Designing a minibinder for an HTH luxR-type domain-containing protein

The target is an HTH luxR-type domain-containing protein from unclassified Chloroflexota.

Target sequence: MAKLSRKQAKEIIETYLAQHPNATSSEIGKALRVSKQRAHQLLKLVKGADTPLTDRELVILRYVAMGNANKEIGKTLNLDEQTIKNEVTVILAKLSANNRAHAVALAVQQGLISLDDVKPA

Starting binder: MSEEEREELRKALLEYVVYIGEKADEDDEEAFRGFLKALQSYYQMVKYPDADSEYVKSAMESIEEFKKKQ

Predicted starting complex, target first:
């Protein structure tokens, strides 16, 4: 589990829940051989994937789609780099994306951003 | 080609873009360049739905390569 991508972890948890819809974090922890705390964190990732992006998260994602690094996004939004890094991590979780390129592609596929909304620099 | 065929091509290309993005490693320049090329092809097909353009031909080739890996 610690070596798995967010997508792989999501698939494993979703598969288990399809067979055990009322499973608790404790039951999931035993079944997957991870701690109850880790199972709880994984459940939050699975449930977070259904949460819509906020307006700020969409703005950040559009800058990521333009090829901006977190430091550049921070300068543009007057936020520190670590804040942007944390926000990107949340965006990845909400989209069930493995990386920033994957997140951009999924967002375009889902209609959350348009390439027309992303101006060439 | 018909509007339905164009829409199917756009969907297939977007699926390819998602696949390339999923595999992209930002430190792997070739993989990241492949993602950008696929995204650019998708952008051009959305903006310029001319079936006889060079971008349509490139998109079809990319999709055929993707299907071979399936």
């Amino acid at each position: 589990m610690a070596k798995l991508s967010r997508k792989q972890a999501k698939e494993i948890i979703e598969t288990y829940l399809a067979q055990h819809p009322n499973a608790t974090s404790s039951e999931i922890g035993k079944a997957l051989r991870v701690s109850k705390q880790r199972a709880h964190q994984l459940l939050k990732l699975v449930k977070g994937a259904d949460t819509p992006l906020t307006d700020r998260e969409l703005v950040i994602l559009r800058y990521v789609a333009m090829g901006n690094a977190n430091k550049e996004i921070g300068k543009t939004l007057n936020l520190d780099e670590q804040t942007i890094k944390n926000e990107v991590t949340v965006i990845l979780a909400k989209l069930s994306a493995n990386n920033r390129a994957h997140a951009v592609a999924l967002a375009v596929q889902q209609g959350l951003i348009s390439l027309d909304d992303v101006k060439p620099a | 080609m018909s509007e339905e065929e164009r829409e199917e091509l756009r969907k297939a290309l977007l699926e390819y873009v998602v696949y390339i993005g999923e595999k992209a490693d930002e430190d792997d320049e070739e993989a990241f360049r492949g993602f950008l090329k696929a995204l650019q092809s998708y952008y051009q097909m959305v903006k310029y739905p001319d079936a006889d353009s060079e971008y349509v031909k490139s998109a079809m080739e990319s999709i055929e390569e993707f299907k071979k890996k399936q």

All structures and binding changes here are computed predictions, with nothing measured in the lab.

Design 1. The starting binder gets histidine in place of Phe35, which rests against the target's Ala101, Val104 and Ala105, and phenylalanine in place of Leu39, which grazes Val104. The pair is predicted to destabilize the complex. No reliable pose emerges, but histidine may be too polar for this greasy patch, or phenylalanine too bulky.

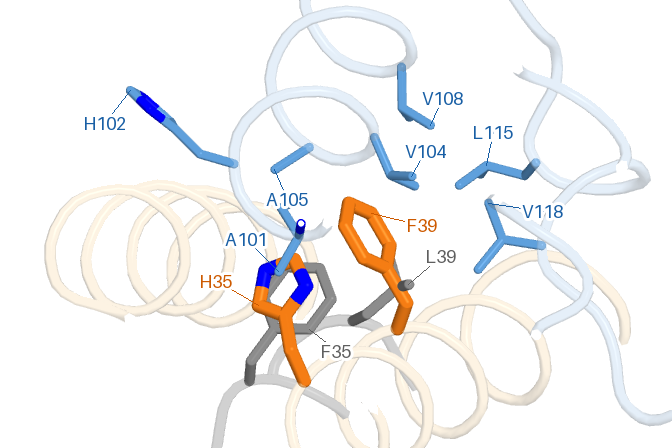
Leu39 to phenylalanine and Phe35 to histidine, with old side chains gray, new ones orange and target residues, including Ala101, Val104 and Ala105, blue. Dashes in these pictures mark polar contacts in a single prediction; the text counts only contacts that most of the models share.

Design 2. Tyrosine goes in place of both Val18, which touches the target's Ala105 and Gln109, and Ala24, whose backbone hydrogen-bonds to the target's Asn99. This is predicted to destabilize the complex. The binder's placement becomes uncertain, perhaps because large rings crowd sites that held small residues.

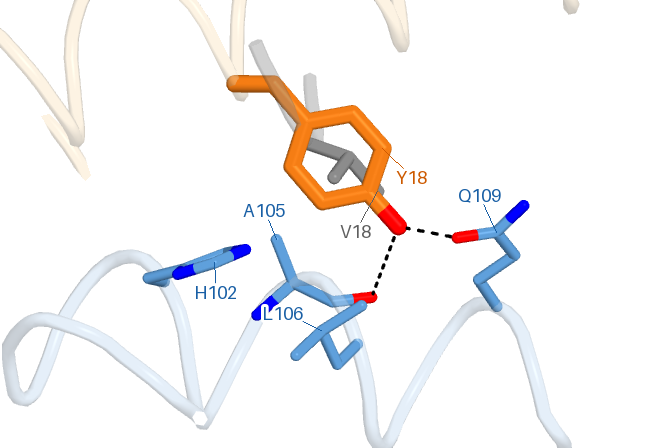
Val18 to tyrosine, near the target's Ala105 and Gln109.

Design 3. This design has leucine in place of Glu26, a loop residue salt-bridged to the target's Arg100, and tyrosine in place of Phe35, on the greasy patch. Strong destabilization is predicted. There is no dependable pose to inspect, though removing a charge pair and burying a hydroxyl could both be costly.

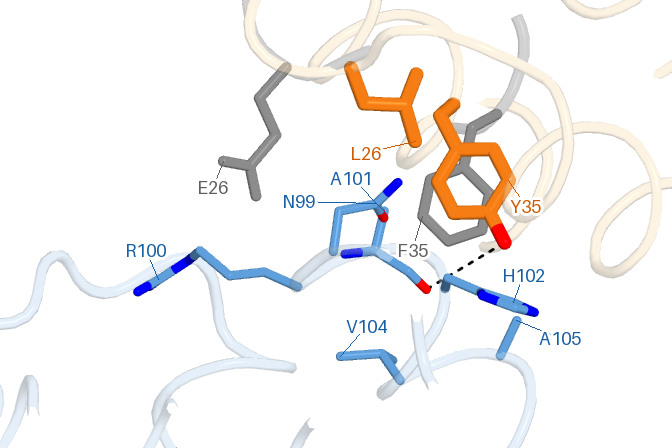
Phe35 to tyrosine and Glu26 to leucine, with the target's Arg100, Ala101 and Val104.

Design 4. The binder's second helix takes methionine in place of Leu39, which grazes the target's Val104, and arginine in place of Tyr43, which leans on the target's Leu115. Together they are predicted to stabilize the complex greatly, and both are carried forward. In a shifted pose, Met39 meets the target's Ala105, Val108, Leu115 and Val118, while Arg43 hydrogen-bonds to the backbone of the last two. The binder's Leu36 and Gln40 reach the target's Ala121, and Lys47 loses its salt bridge to the target's Asp116. Flexible methionine probably molds to the hydrophobic surface and arginine suits exposed carbonyls, but their contributions cannot be separated.

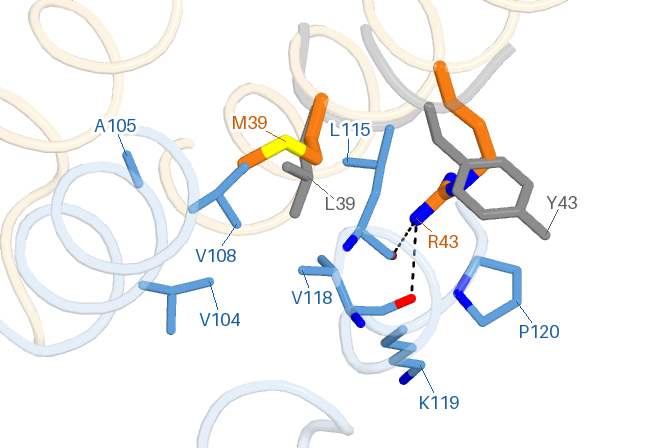
Leu39 to methionine and Tyr43 to arginine, with the target's Val108, Leu115 and Val118.

Design 5. Glycine goes in place of Glu22, which touches the target's His102 and bonds through its backbone to Asn99, and asparagine in place of Asp28, which has no steady target contact. Against the best design so far, this is predicted to destabilize the complex. Gly22 makes only a backbone hydrogen bond to the target's Asn98, and its flexibility may loosen the first helix.

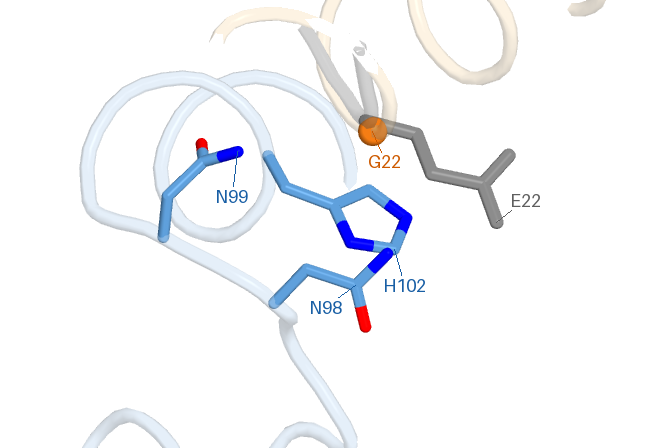
Glu22 to glycine, beside the target's Asn98, Asn99 and His102.

Design 6. Next come alanine in place of Gly21, whose backbone bonds to the target's Asn99, and glutamine in place of Phe32, which sits against the target's Ala101. The pair is predicted to stabilize the complex and joins the best design so far. Ala21 keeps its bond and settles onto Ala101, which Gln32 only brushes. Alanine may fill a small gap and firm up the helix, although neither replacement is tested alone. The gain comes even as the binder's Ala24 and Glu26 give up some contacts with the target's Asn99 and Arg100.

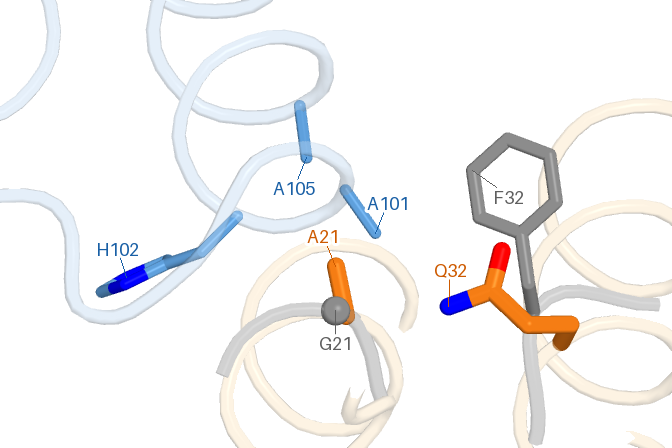
Gly21 to alanine and Phe32 to glutamine, around the target's Ala101, His102 and Ala105.

Design 7. Glycine in place of Glu22, which now also hydrogen-bonds to the target's Asn98, is paired with asparagine in place of Arg33, which has no lasting target contact. They are predicted to destabilize the complex sharply. Gly22 is left with a backbone bond to Asn98, and Glu26 loses its salt bridge to the target's Arg100, suggesting that the disturbance spreads into the binder's loop.

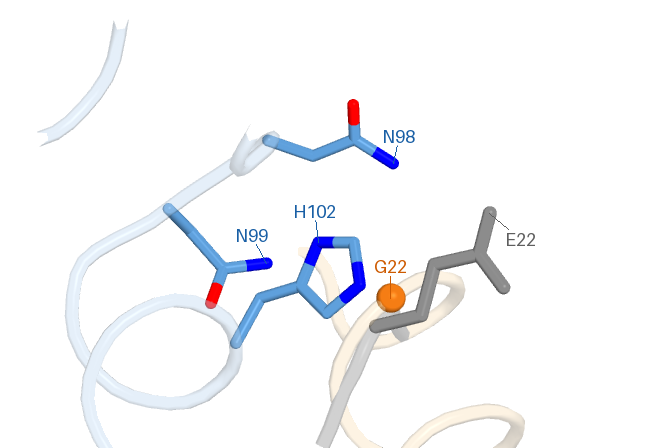
Glu22 to glycine, with the target's Asn98, Asn99 and His102.

Design 8. Arginine goes in place of Lys37, which skims the target's Ala121, and asparagine in place of Lys69, off the interface in the third helix. Predicted stability is essentially unchanged, and neither is kept. Arg37 skims the same residue, so this swap of like charges probably matters little.

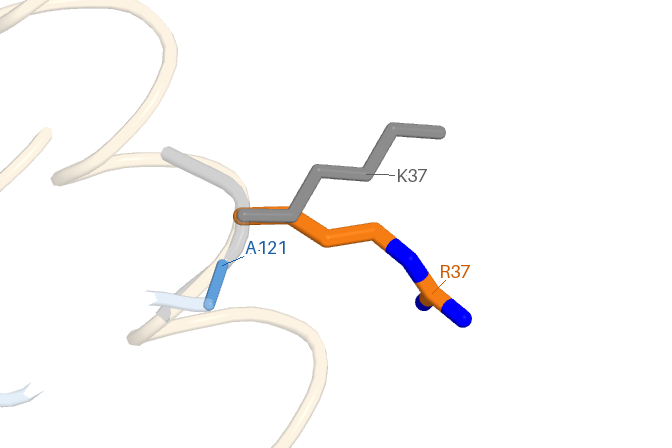
Lys37 to arginine, near the target's Ala121.

Design 9. Here glycine stands in place of Glu22, the partner of the target's Asn98, Asn99 and His102, with alanine in place of the noncontacting Lys67. The prediction is a large destabilization. Gly22 bonds only to Asn98, the binder's Glu26 loses its salt bridge, and Leu36 leaves the target's Lys119 and Ala121. Since Ala67 makes no contact either, glycine is the likelier cause.

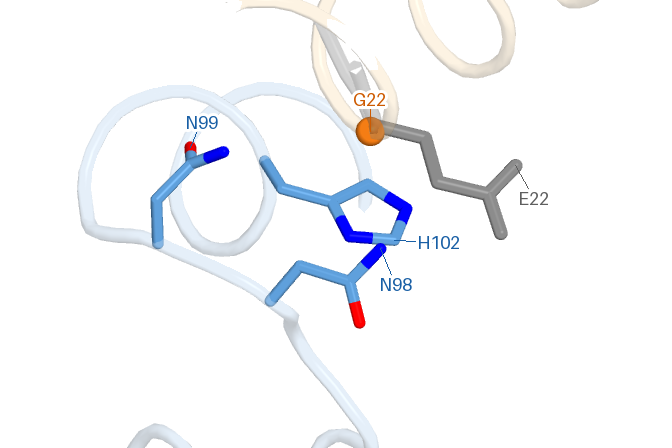
Glu22 to glycine by the target's Asn98, Asn99 and His102, with the old binder laid onto the new pose.

Design 10. The binder receives glutamine in place of Lys23 and arginine in place of Lys37, which lightly touch the target's Asn99 and Ala121, respectively. The complex is predicted to be about as stable as before, and neither is retained. Gln23 drifts out of contact and Arg37 stays peripheral. Glu26 trades its salt bridge for a hydrogen bond to the backbone of the target's Arg100, which may compensate.

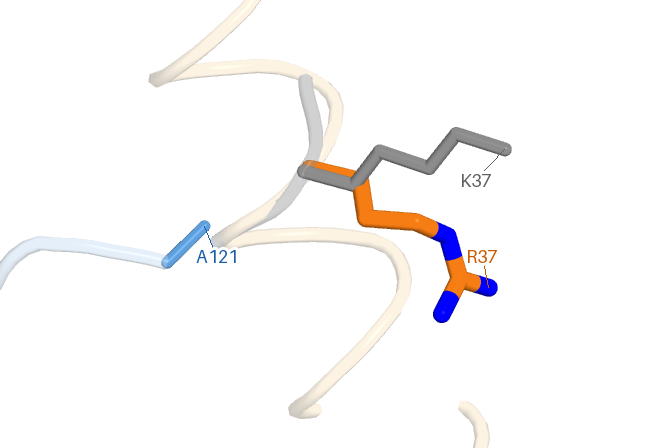
Lys37 to arginine, beside the target's Ala121.

Design 11. Isoleucine goes in place of Leu14, which lies against the target's Val108 and Gln109, and tyrosine in place of Arg43, which bonds to the target's backbone at Leu115 and Val118. This is predicted to destabilize the complex. Ile14 loses Val108, and Tyr43 merely rests on Leu115. The salt bridge from Lys47 to the target's Asp116 returns, but apparently cannot offset the lost packing and hydrogen bonds.

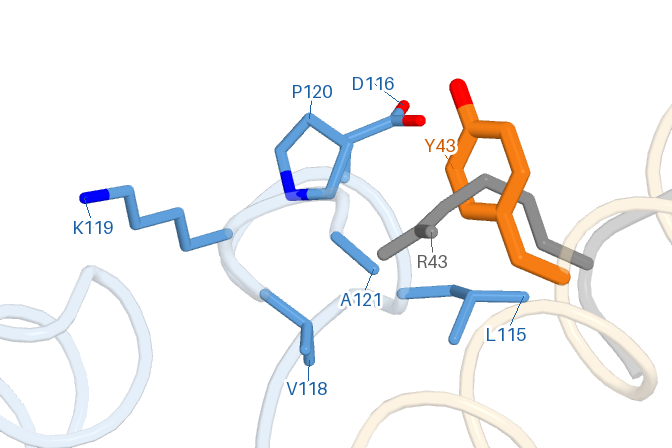
Arg43 to tyrosine, with the target's Leu115, Asp116 and Val118.

Design 12. This design puts tyrosine in place of Leu14, on the target's Val108 and Gln109, and glutamine in place of Glu26, the charge partner of the target's Arg100. It is predicted to destabilize the complex severely. Without a trustworthy pose, crowding by the ring and loss of the charge are only possible explanations.

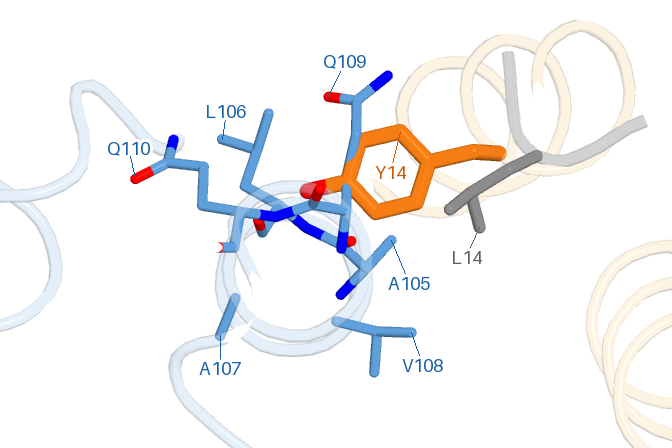
Leu14 to tyrosine near the target's Val108 and Gln109, with the variant laid onto the earlier pose.

Design 13. Serine in place of Val17 and arginine in place of Gln32 alter residues that just brush the target's Ala105 and Ala101, respectively. A large destabilization is predicted, and no convincing pose forms. Serine might weaken the binder's helix, or arginine might repel the target's Arg100.

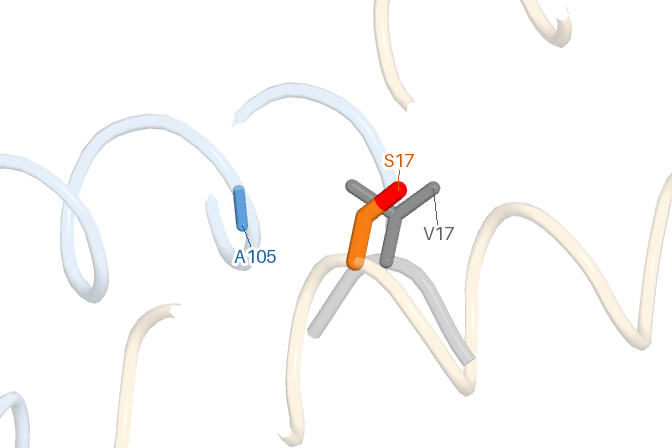
Val17 to serine, near the target's Ala105.

Design 14. Glutamine goes in place of Ala24, which grazes the target's Asn99 and Ala101, and tyrosine in place of Phe35, which covers the target's Ala101 and Val104. The pair is predicted to destabilize the complex strongly. Gln24 adds no contact, Tyr35 loses Val104, and the binder's Glu26 loses its salt bridge. As in designs 1 and 3, a more polar ring may suit this patch poorly.

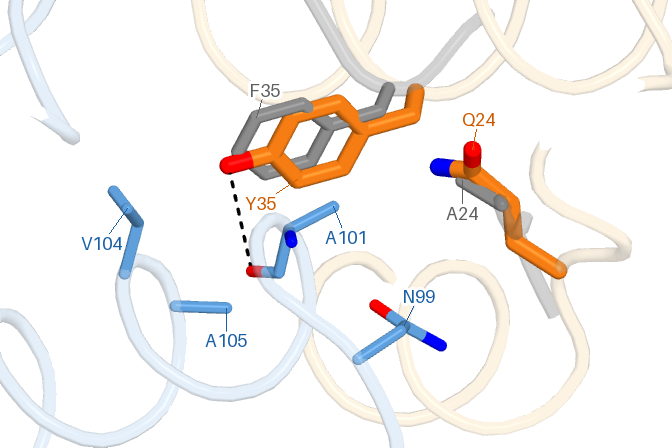
Phe35 to tyrosine and Ala24 to glutamine, with the target's Asn99, Ala101 and Val104.

Design 15. The binder's loop takes glycine in place of Asp25, which skims the target's Asn99, and proline in place of Glu26, which pairs with the target's Arg100. These are predicted to destabilize the complex greatly. Neither new residue holds on to the target, and Glu22 loses its backbone bond to Asn99. The loop has probably changed shape as well as losing charge.

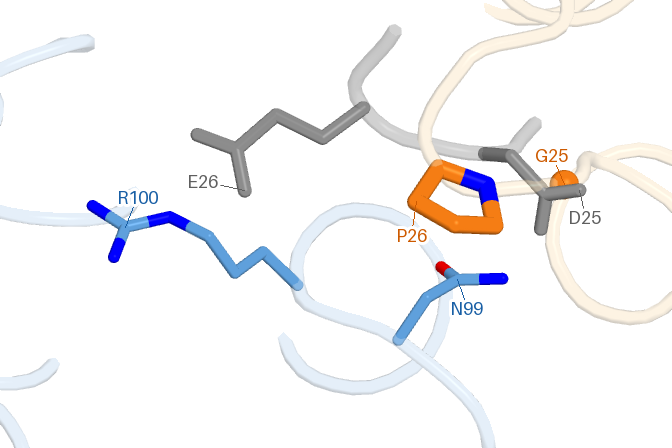
Glu26 to proline and Asp25 to glycine, by the target's Asn99 and Arg100.

Design 16. Serine goes in place of Glu22, which engages the target's Asn98, Asn99 and His102, and phenylalanine in place of Tyr42, which touches the target's Leu115. Heavy destabilization is predicted. Ser22 keeps His102 and bonds through its backbone to Asn98, but loses Asn99, while Phe42 has no steady contact. Serine may be too short to stand in for glutamate, though either replacement could be responsible.

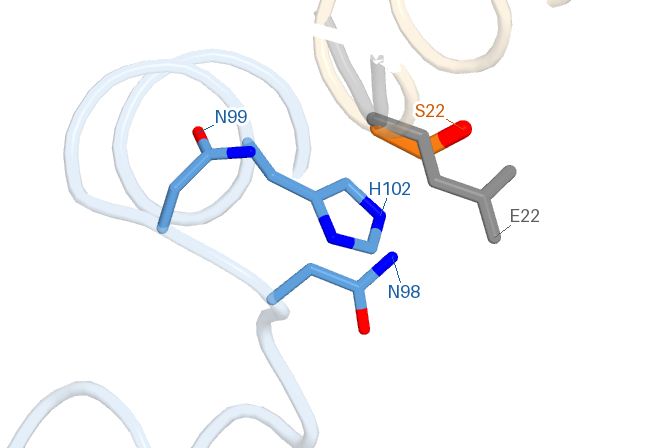
Glu22 to serine, with the target's Asn98, Asn99 and His102.

Design 17. Glycine in place of Glu22, at that same site, comes with lysine in place of Ser53, a loop residue off the interface. The combination is predicted to destabilize the complex sharply. Gly22 bonds only to the target's Asn98, Lys53 makes no contact, and the binder's Glu26 salt bridge and Leu36 packing disappear. Similar losses alongside different partners point to the glycine.

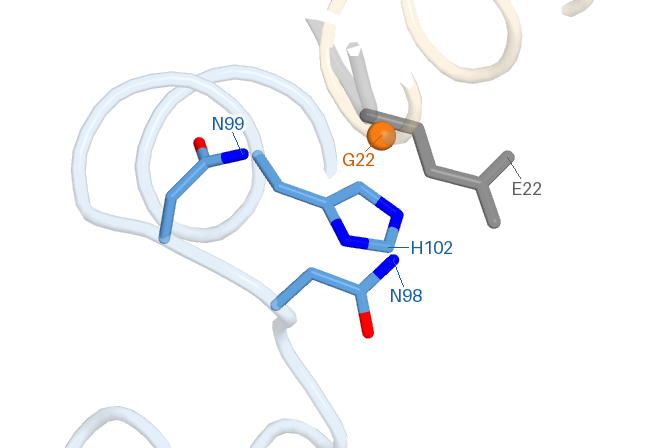
Glu22 to glycine, near the target's Asn98, Asn99 and His102.

Design 18. Isoleucine goes in place of Val18, which touches the target's Ala105 and Gln109, and serine in place of Ala24, which grazes the target's Asn99 and Ala101. This is predicted to destabilize the complex greatly. Yet Ile18 keeps both partners and Ser24 gains a backbone bond to Asn99, so the contacts do not explain the result.

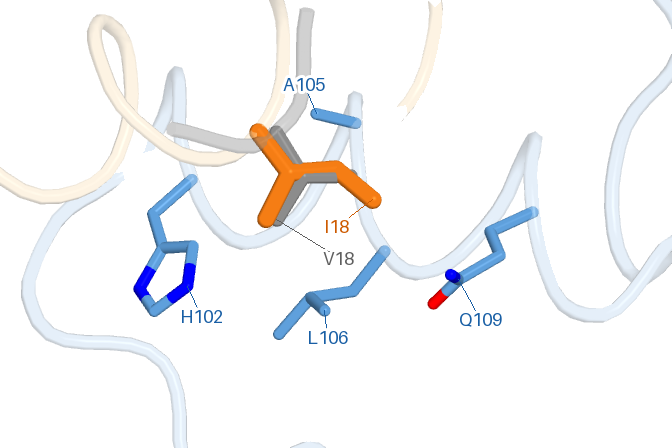
Val18 to isoleucine, by the target's Ala105 and Gln109.

The best overall is design 6, which carries Ala21, Gln32, Met39 and Arg43 and is predicted to form a far more stable complex than the starting binder.

Final sequence: MSEEEREELRKALLEYVVYIAEKADEDDEEAQRGFLKAMQSYRQMVKYPDADSEYVKSAMESIEEFKKKQ

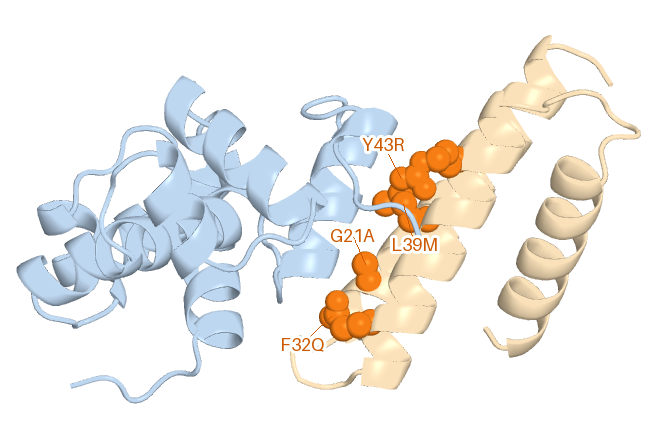
The final complex, with the target pale blue, the binder pale orange and side chains that differ from the start as orange spheres.

The predictions favor a binder that covers the target's helix from Ala101 to Gln109 with nonpolar side chains: Leu14, Val18, a small Ala21, Phe35 and a flexible Met39. At one end, they favor glutamates at binder positions 22 and 26, facing the target's Asn98, Asn99, Arg100 and His102. Along the target's stretch from Leu115 to Ala121, they favor a backbone-bonding arginine at binder position 43, supported by Leu36, Gln40 and Tyr42.

They disfavor glycine or serine at binder position 22, more polar rings at 35, uncharged residues at 26, and isoleucine or tyrosine at 14 or 18. Because every replacement comes with a partner, these preferences are inferences, best supported where they recur, as at Glu22.